The binder covers a patch of strands, loops and helices on a Nudix hydrolase domain-containing protein from Actinomycetes. This surface mixes nonpolar side chains, including valine, methionine and tryptophan, with charged ones and exposed backbone. The binder is a helical miniprotein of 89 residues.

Target sequence: MSTYVFDTKHDRYPLAVHIFLVRRERTLLMRRAGSGYADGQLGLPAGHVDLGETPTACAVREAEEELGISLQHADLMPGTTWFRMSQEPRVDIFFTAATWHGTPKIHEPRKCTELVWADPAQLPSDALEFLGVAWNDIHNGRILREYGFATTSA

Starting binder: HHRSDNSGLSPEERARRYRELAEETRRQVHEILEQARELARTRGERGRELLAKVEILAEVIFELIERNGSMVFIRFRLNAAKHALASVA

Nothing here is measured at the bench: every structure and outcome is a computed prediction. Each mutant is made from, and compared with, the running best, which at first is the starting binder. Mutations are always in the binder, and target residues are identified as such.

Problem: True or false: F76->L with N79->D, both in helix 3, would boost the binder's predicted affinity for the target.

Solution: True, predicted affinity rises sharply, and both mutations are carried forward. F76 lies against target V22, M77, T96 and A98, whereas the smaller leucine meets target T96, W135 and H139. Binder V72 gains contact with target W135, while binder A80 loses target M77. Position 79 only grazes that methionine, before and after. Leucine may let the helix settle differently, but the gain cannot be assigned to either mutation alone.

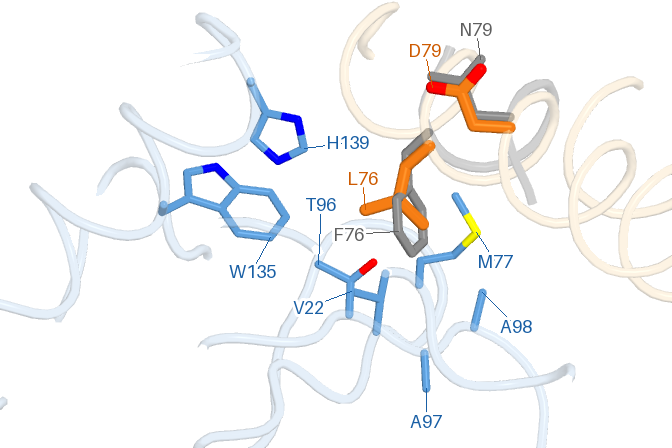
F76->L and N79->D near target V22, M77, T96, A98, W135 and H139, with old side chains gray, new ones orange and target residues blue. The close-ups each come from a single predicted structure, whose polar contacts are dashed; the text follows the consensus of the predictions, so the two can differ.

Problem: Would the L64->R mutant, altered in helix 2, be expected to bind better or worse than the running best?

Solution: Far worse, by prediction. L64 rests against target E25. Arginine might seem a natural partner for that glutamate, yet the mutant cannot be placed reliably on the target. The site may need leucine's compact nonpolar surface more than an opposite charge.

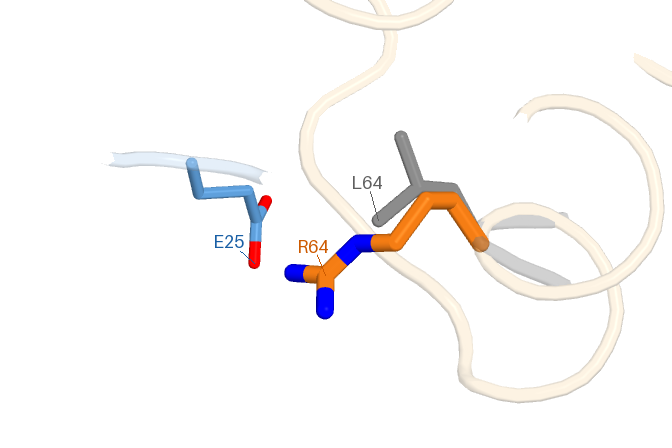
L64->R beside target E25, with the mutant laid onto the earlier design's pose.

Problem: Make a call on D79->Q in helix 3: keep, cut, or indifferent?

Solution: Cut; modelled binding worsens greatly. D79 hardly reaches target M77, and with the longer, neutral glutamine the binder has no dependable docked position. The contacts do not explain so large a loss.

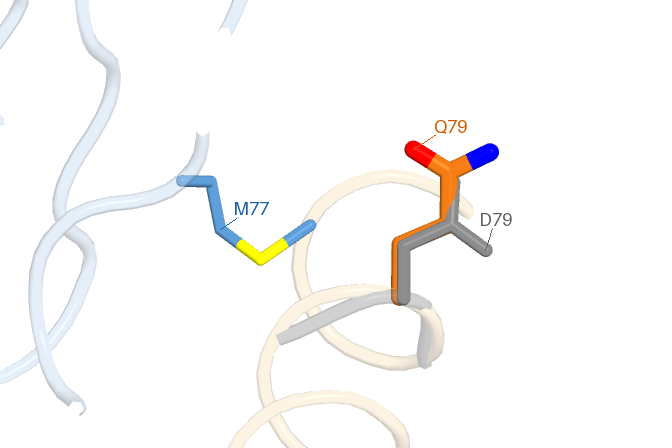
D79->Q near target M77, superimposed on the earlier design's pose.

Problem: True or false: F73->L in helix 3 would raise computed affinity.

Solution: False; computed affinity falls steeply. The F73 ring nestles among target V22, R24, E25, P120 and W135. Leucine is also hydrophobic, but yields no convincing complex, suggesting that this site needs the breadth and flatness of the ring.

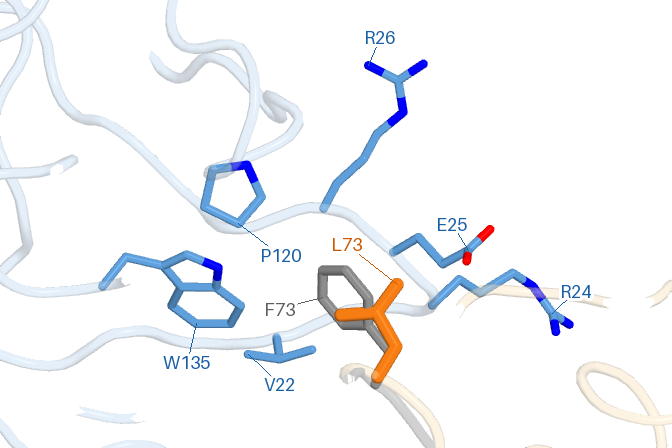
F73->L among target V22, R24, E25, P120 and W135, overlaid on the earlier pose.

Problem: Would R77->Y in helix 3 make predicted binding better or worse than that of the running best?

Solution: Better, in the prediction, so Y77 joins the running best. R77 leans on target R24 and hydrogen-bonds to its backbone. Tyrosine preserves both interactions and adds packing against target V22 and A98. Nearby, binder L76 picks up target V22 and M77, and binder A80 regains target M77. The ring probably fills this nonpolar area better, and removing a positive charge beside target R24 may also help.

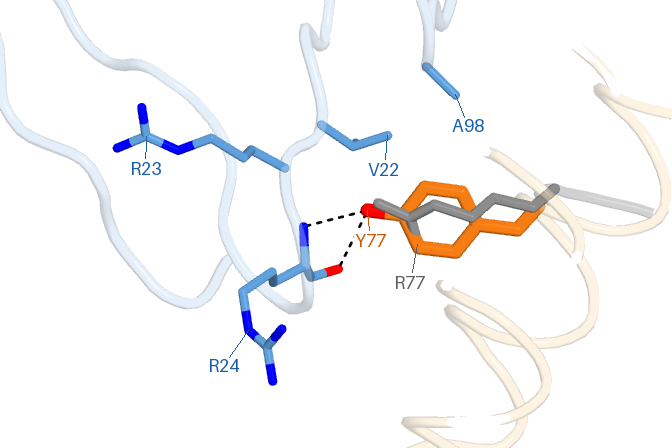
R77->Y with target V22, R23, R24 and A98.

Problem: Keep, cut, or indifferent: what is the call on K53->H in helix 2?

Solution: Cut; predicted binding weakens. K53 forms a hydrogen bond with target Q72 and a salt bridge with target D75, and touches target T99. Histidine retains only the threonine contact, presumably because it is too short, and too rarely charged, to replace lysine's amino group.

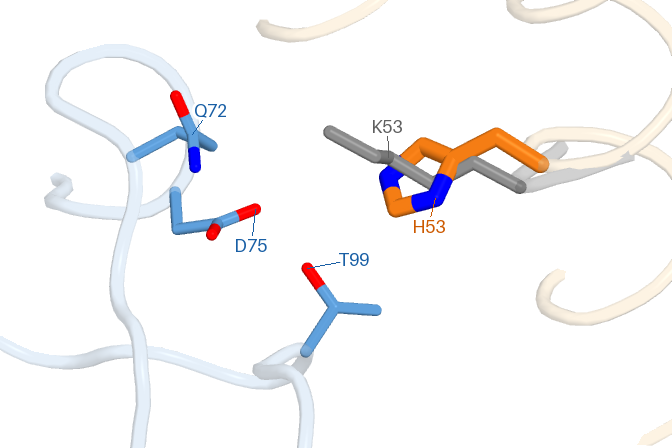
K53->H with target Q72, D75 and T99.

Problem: True or false: F73->P would strengthen modelled binding.

Solution: False; modelled binding is much weaker, and no trustworthy arrangement of the two proteins emerges. Proline removes the ring that spans target V22, R24, E25, P120 and W135. Lacking a backbone amide hydrogen, it may also disturb helix 3.

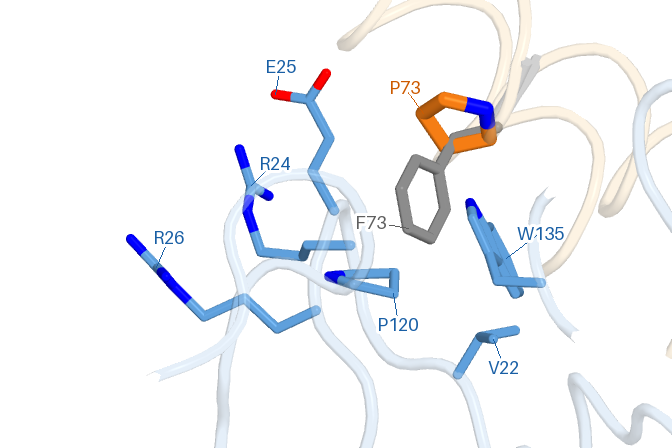
F73->P placed on the earlier pose, amid target V22, R24, E25, P120 and W135.

Problem: Would a mutant carrying F73->K and A80->L, both in helix 3, be predicted to bind better or worse than the running best?

Solution: Much worse, according to the prediction, which leaves its placement uncertain. Lysine puts a flexible, charged chain where the ring meets target V22, P120 and W135, while leucine adds bulk where A80 touches target M77. The other substitutions at 73 suggest that losing the ring is enough to account for this, so the effect of A80->L remains unknown.

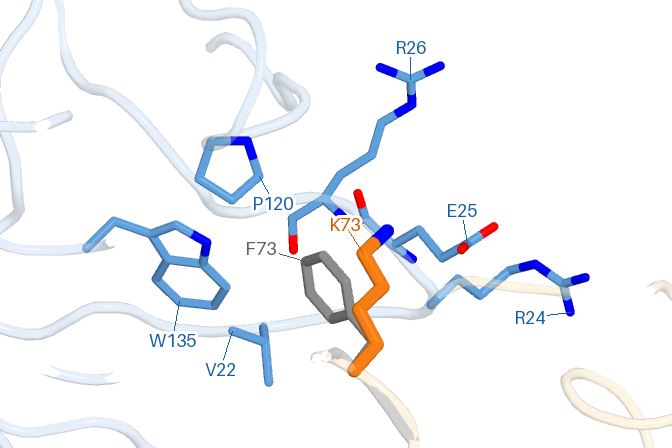
F73->K near target V22, R24, E25, P120 and W135, shown in the earlier design's pose.

Problem: Make a call on R67->E in helix 2: keep, cut, or indifferent?

Solution: Keep; computed binding improves, and E67 is carried forward. R67 holds a positive charge close to target R24, whereas glutamate forms a salt bridge with it. Turning repulsion into attraction is the likely reason. Binder E63 and E67 now both pair with that arginine.

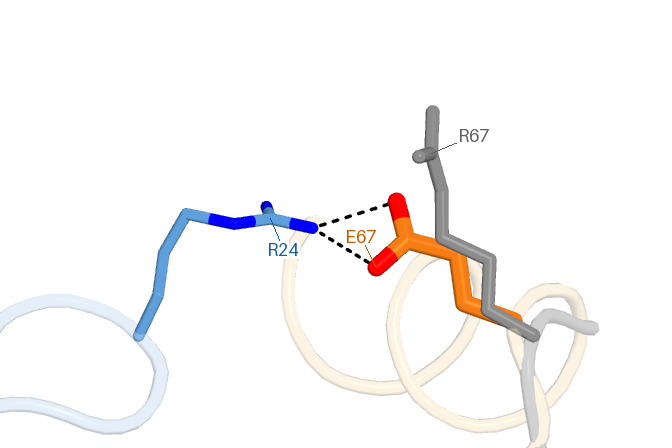
R67->E beside target R24.

Problem: True or false: H83->F with S87->T, both in helix 3, would boost predicted affinity.

Solution: False; predicted affinity stays about level, and neither mutation is retained. H83 contacts target A74 and M77 and hydrogen-bonds to the backbone of target L76. Phenylalanine gives up that bond but lies against target A74, L76, M77 and P78. T87 packs against target A74, which serine only brushes. The added packing may offset the lost hydrogen bond.

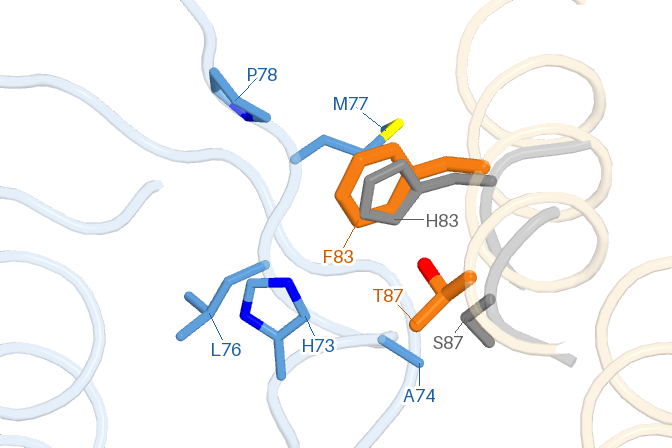
H83->F and S87->T with target A74, L76, M77 and P78.

Problem: Would S70->N, in the loop between helices 2 and 3, give better or worse modelled binding?

Solution: Neither; modelled binding is about the same, so S70 stays. Both residues make a backbone hydrogen bond with target E25, an interaction that appears insensitive to this exchange of small polar side chains.

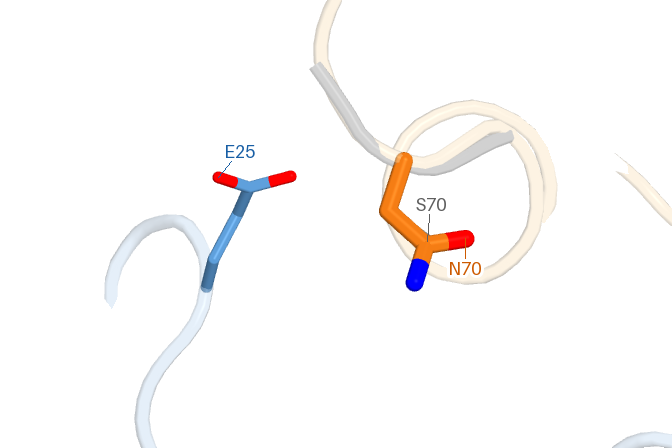
S70->N beside target E25.

Problem: Is Y77->G one to keep, one to cut, or a matter of indifference?

Solution: Cut; expected binding deteriorates badly. In the running best, Y77 hydrogen-bonds to the backbone of target V22 and R24 and packs against both, as well as target A98. Glycine makes no consistent contact with the target. Losing those interactions probably drives the decline, and glycine's flexibility may also loosen helix 3.

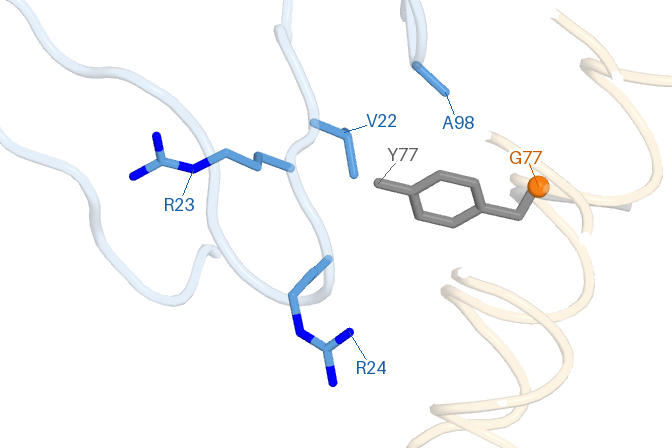
Y77->G with target V22, R23, R24 and A98.

Problem: True or false: L64->E would increase computed affinity.

Solution: False; computed affinity drops a long way. Like leucine, glutamate lies against target E25, and it adds a salt bridge to target R24. However, it also brings a negative charge next to target E25. That repulsion, along with the cost of stripping water from a charged group, plausibly outweighs the new bridge.

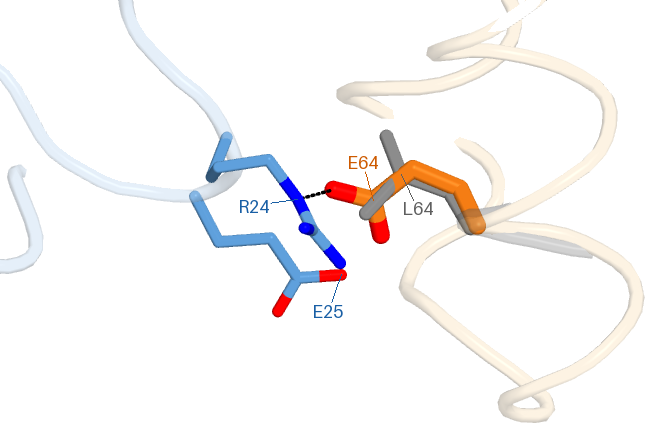
L64->E with target R24 and E25.

Problem: Would E63->K in helix 2, together with S70->R in the loop, be expected to bind better or worse than the running best?

Solution: Neither; expected binding is roughly unchanged, and the pair is not adopted. K63 replaces a salt bridge to target R24 with a like-charge encounter, and binder E67 loses its bridge too. Meanwhile, R70 keeps the backbone hydrogen bond with target E25, packs against it, and forms salt bridges with target E25 and D119. Gains in the loop may balance losses in the helix.

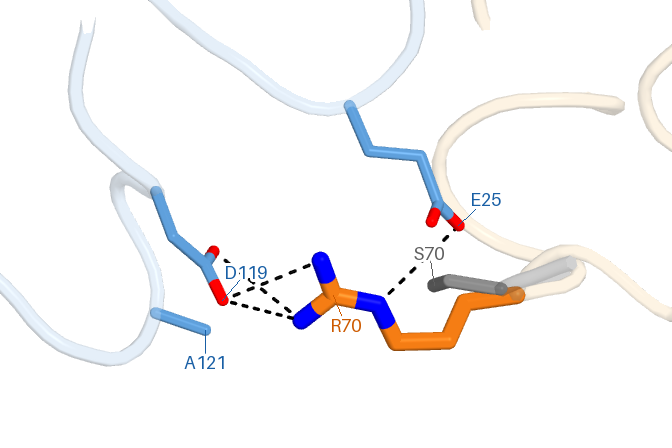
S70->R with target E25, D119 and A121.

Problem: Make a call on L64->Y: keep, cut, or indifferent?

Solution: Cut; predicted binding is far poorer. Where leucine touches only target E25, tyrosine packs against target R24 and E25 and hydrogen-bonds to their backbone. Elsewhere, though, binder K53 loses contact with target T99, and binder Y77 no longer packs against target V22. The larger ring may gain its local contacts by nudging the rest of the interface out of place.

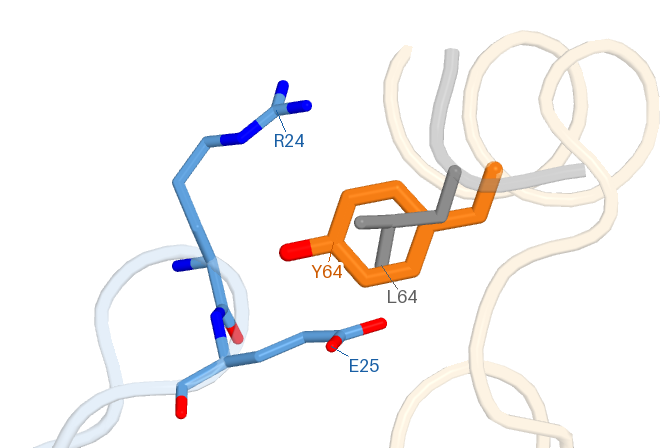
L64->Y with target R24 and E25.

Problem: True or false: F73->D would improve predicted affinity.

Solution: False; predicted affinity plunges, with no well-defined complex. Aspartate is too small to cover target V22, P120 and W135 as the ring does, and would put a negative charge near target E25. As with leucine, proline and lysine, missing aromatic packing is the likely common cause.

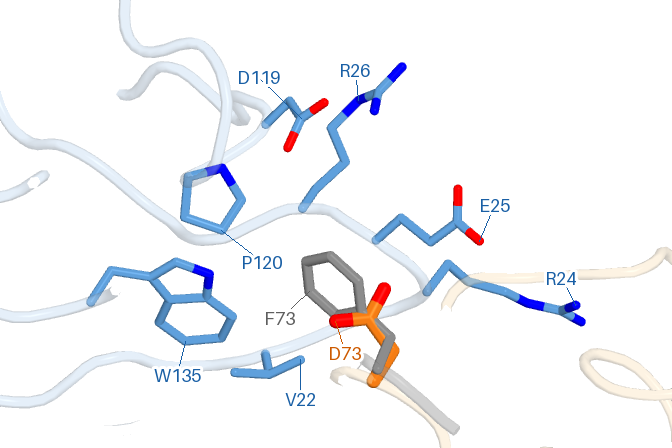
F73->D overlaid on the earlier pose, with target V22, R24, E25, D119, P120 and W135.

Problem: Would E63->K alone give better or worse computed binding than the running best?

Solution: Far worse, as computed, so E63 stays. Lysine touches target R24, but sets positive against positive where glutamate makes a salt bridge. Because the same mutation is roughly neutral alongside S70->R, the loop arginine appears to compensate for it. Whether S70->R would help by itself is untested.

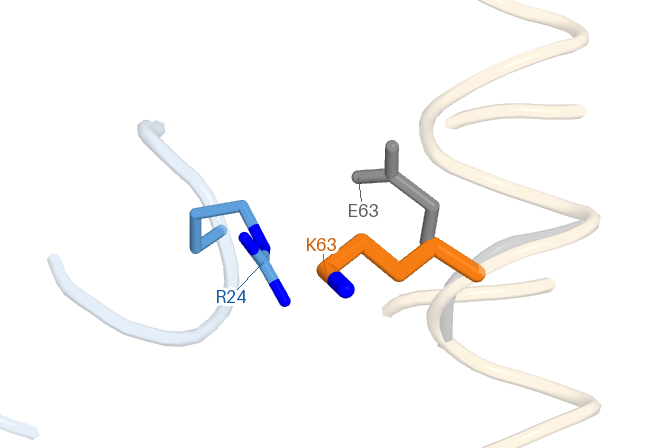
E63->K beside target R24.

The best design overall carries R67->E, F76->L, R77->Y and N79->D. It is predicted to bind far better than the starting binder, and its interface is modelled with confidence.

Final binder: HHRSDNSGLSPEERARRYRELAEETRRQVHEILEQARELARTRGERGRELLAKVEILAEVIFELIEENGSMVFIRLYLDAAKHALASVA

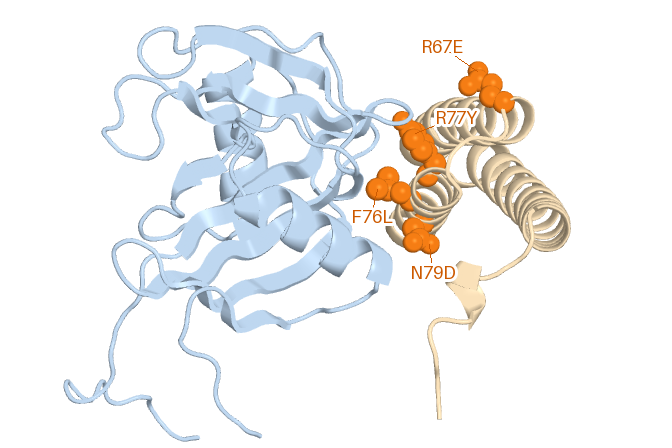
The whole final complex, with the target pale blue, the binder pale orange, and side chains that differ from the start as orange spheres.

The predictions favor a nonpolar core on binder helix 3. Position 73 wants phenylalanine against target V22, P120 and W135, and every nonaromatic replacement tried fares much worse. Position 77 favors tyrosine, which combines packing with hydrogen bonds to the target backbone. Binder V72, L76 and A80 extend this face. L76 and D79 are favored as a pair, and glutamine is a poor substitute at 79 despite that position's scant contact.

Around the core, the predictions favor matched charges on helix 2: glutamates at 63 and 67 for target R24, and lysine at 53 for target Q72 and D75. Position 64 does best with leucine, apparently for its modest size and lack of charge. Positions 70, 83 and 87 tolerate the substitutions tried, in the combinations tested. The things to avoid are losing the rings at 73 or 77, placing an uncompensated positive charge beside target R24, and putting a charged or bulky side chain at 64, even one that adds contacts.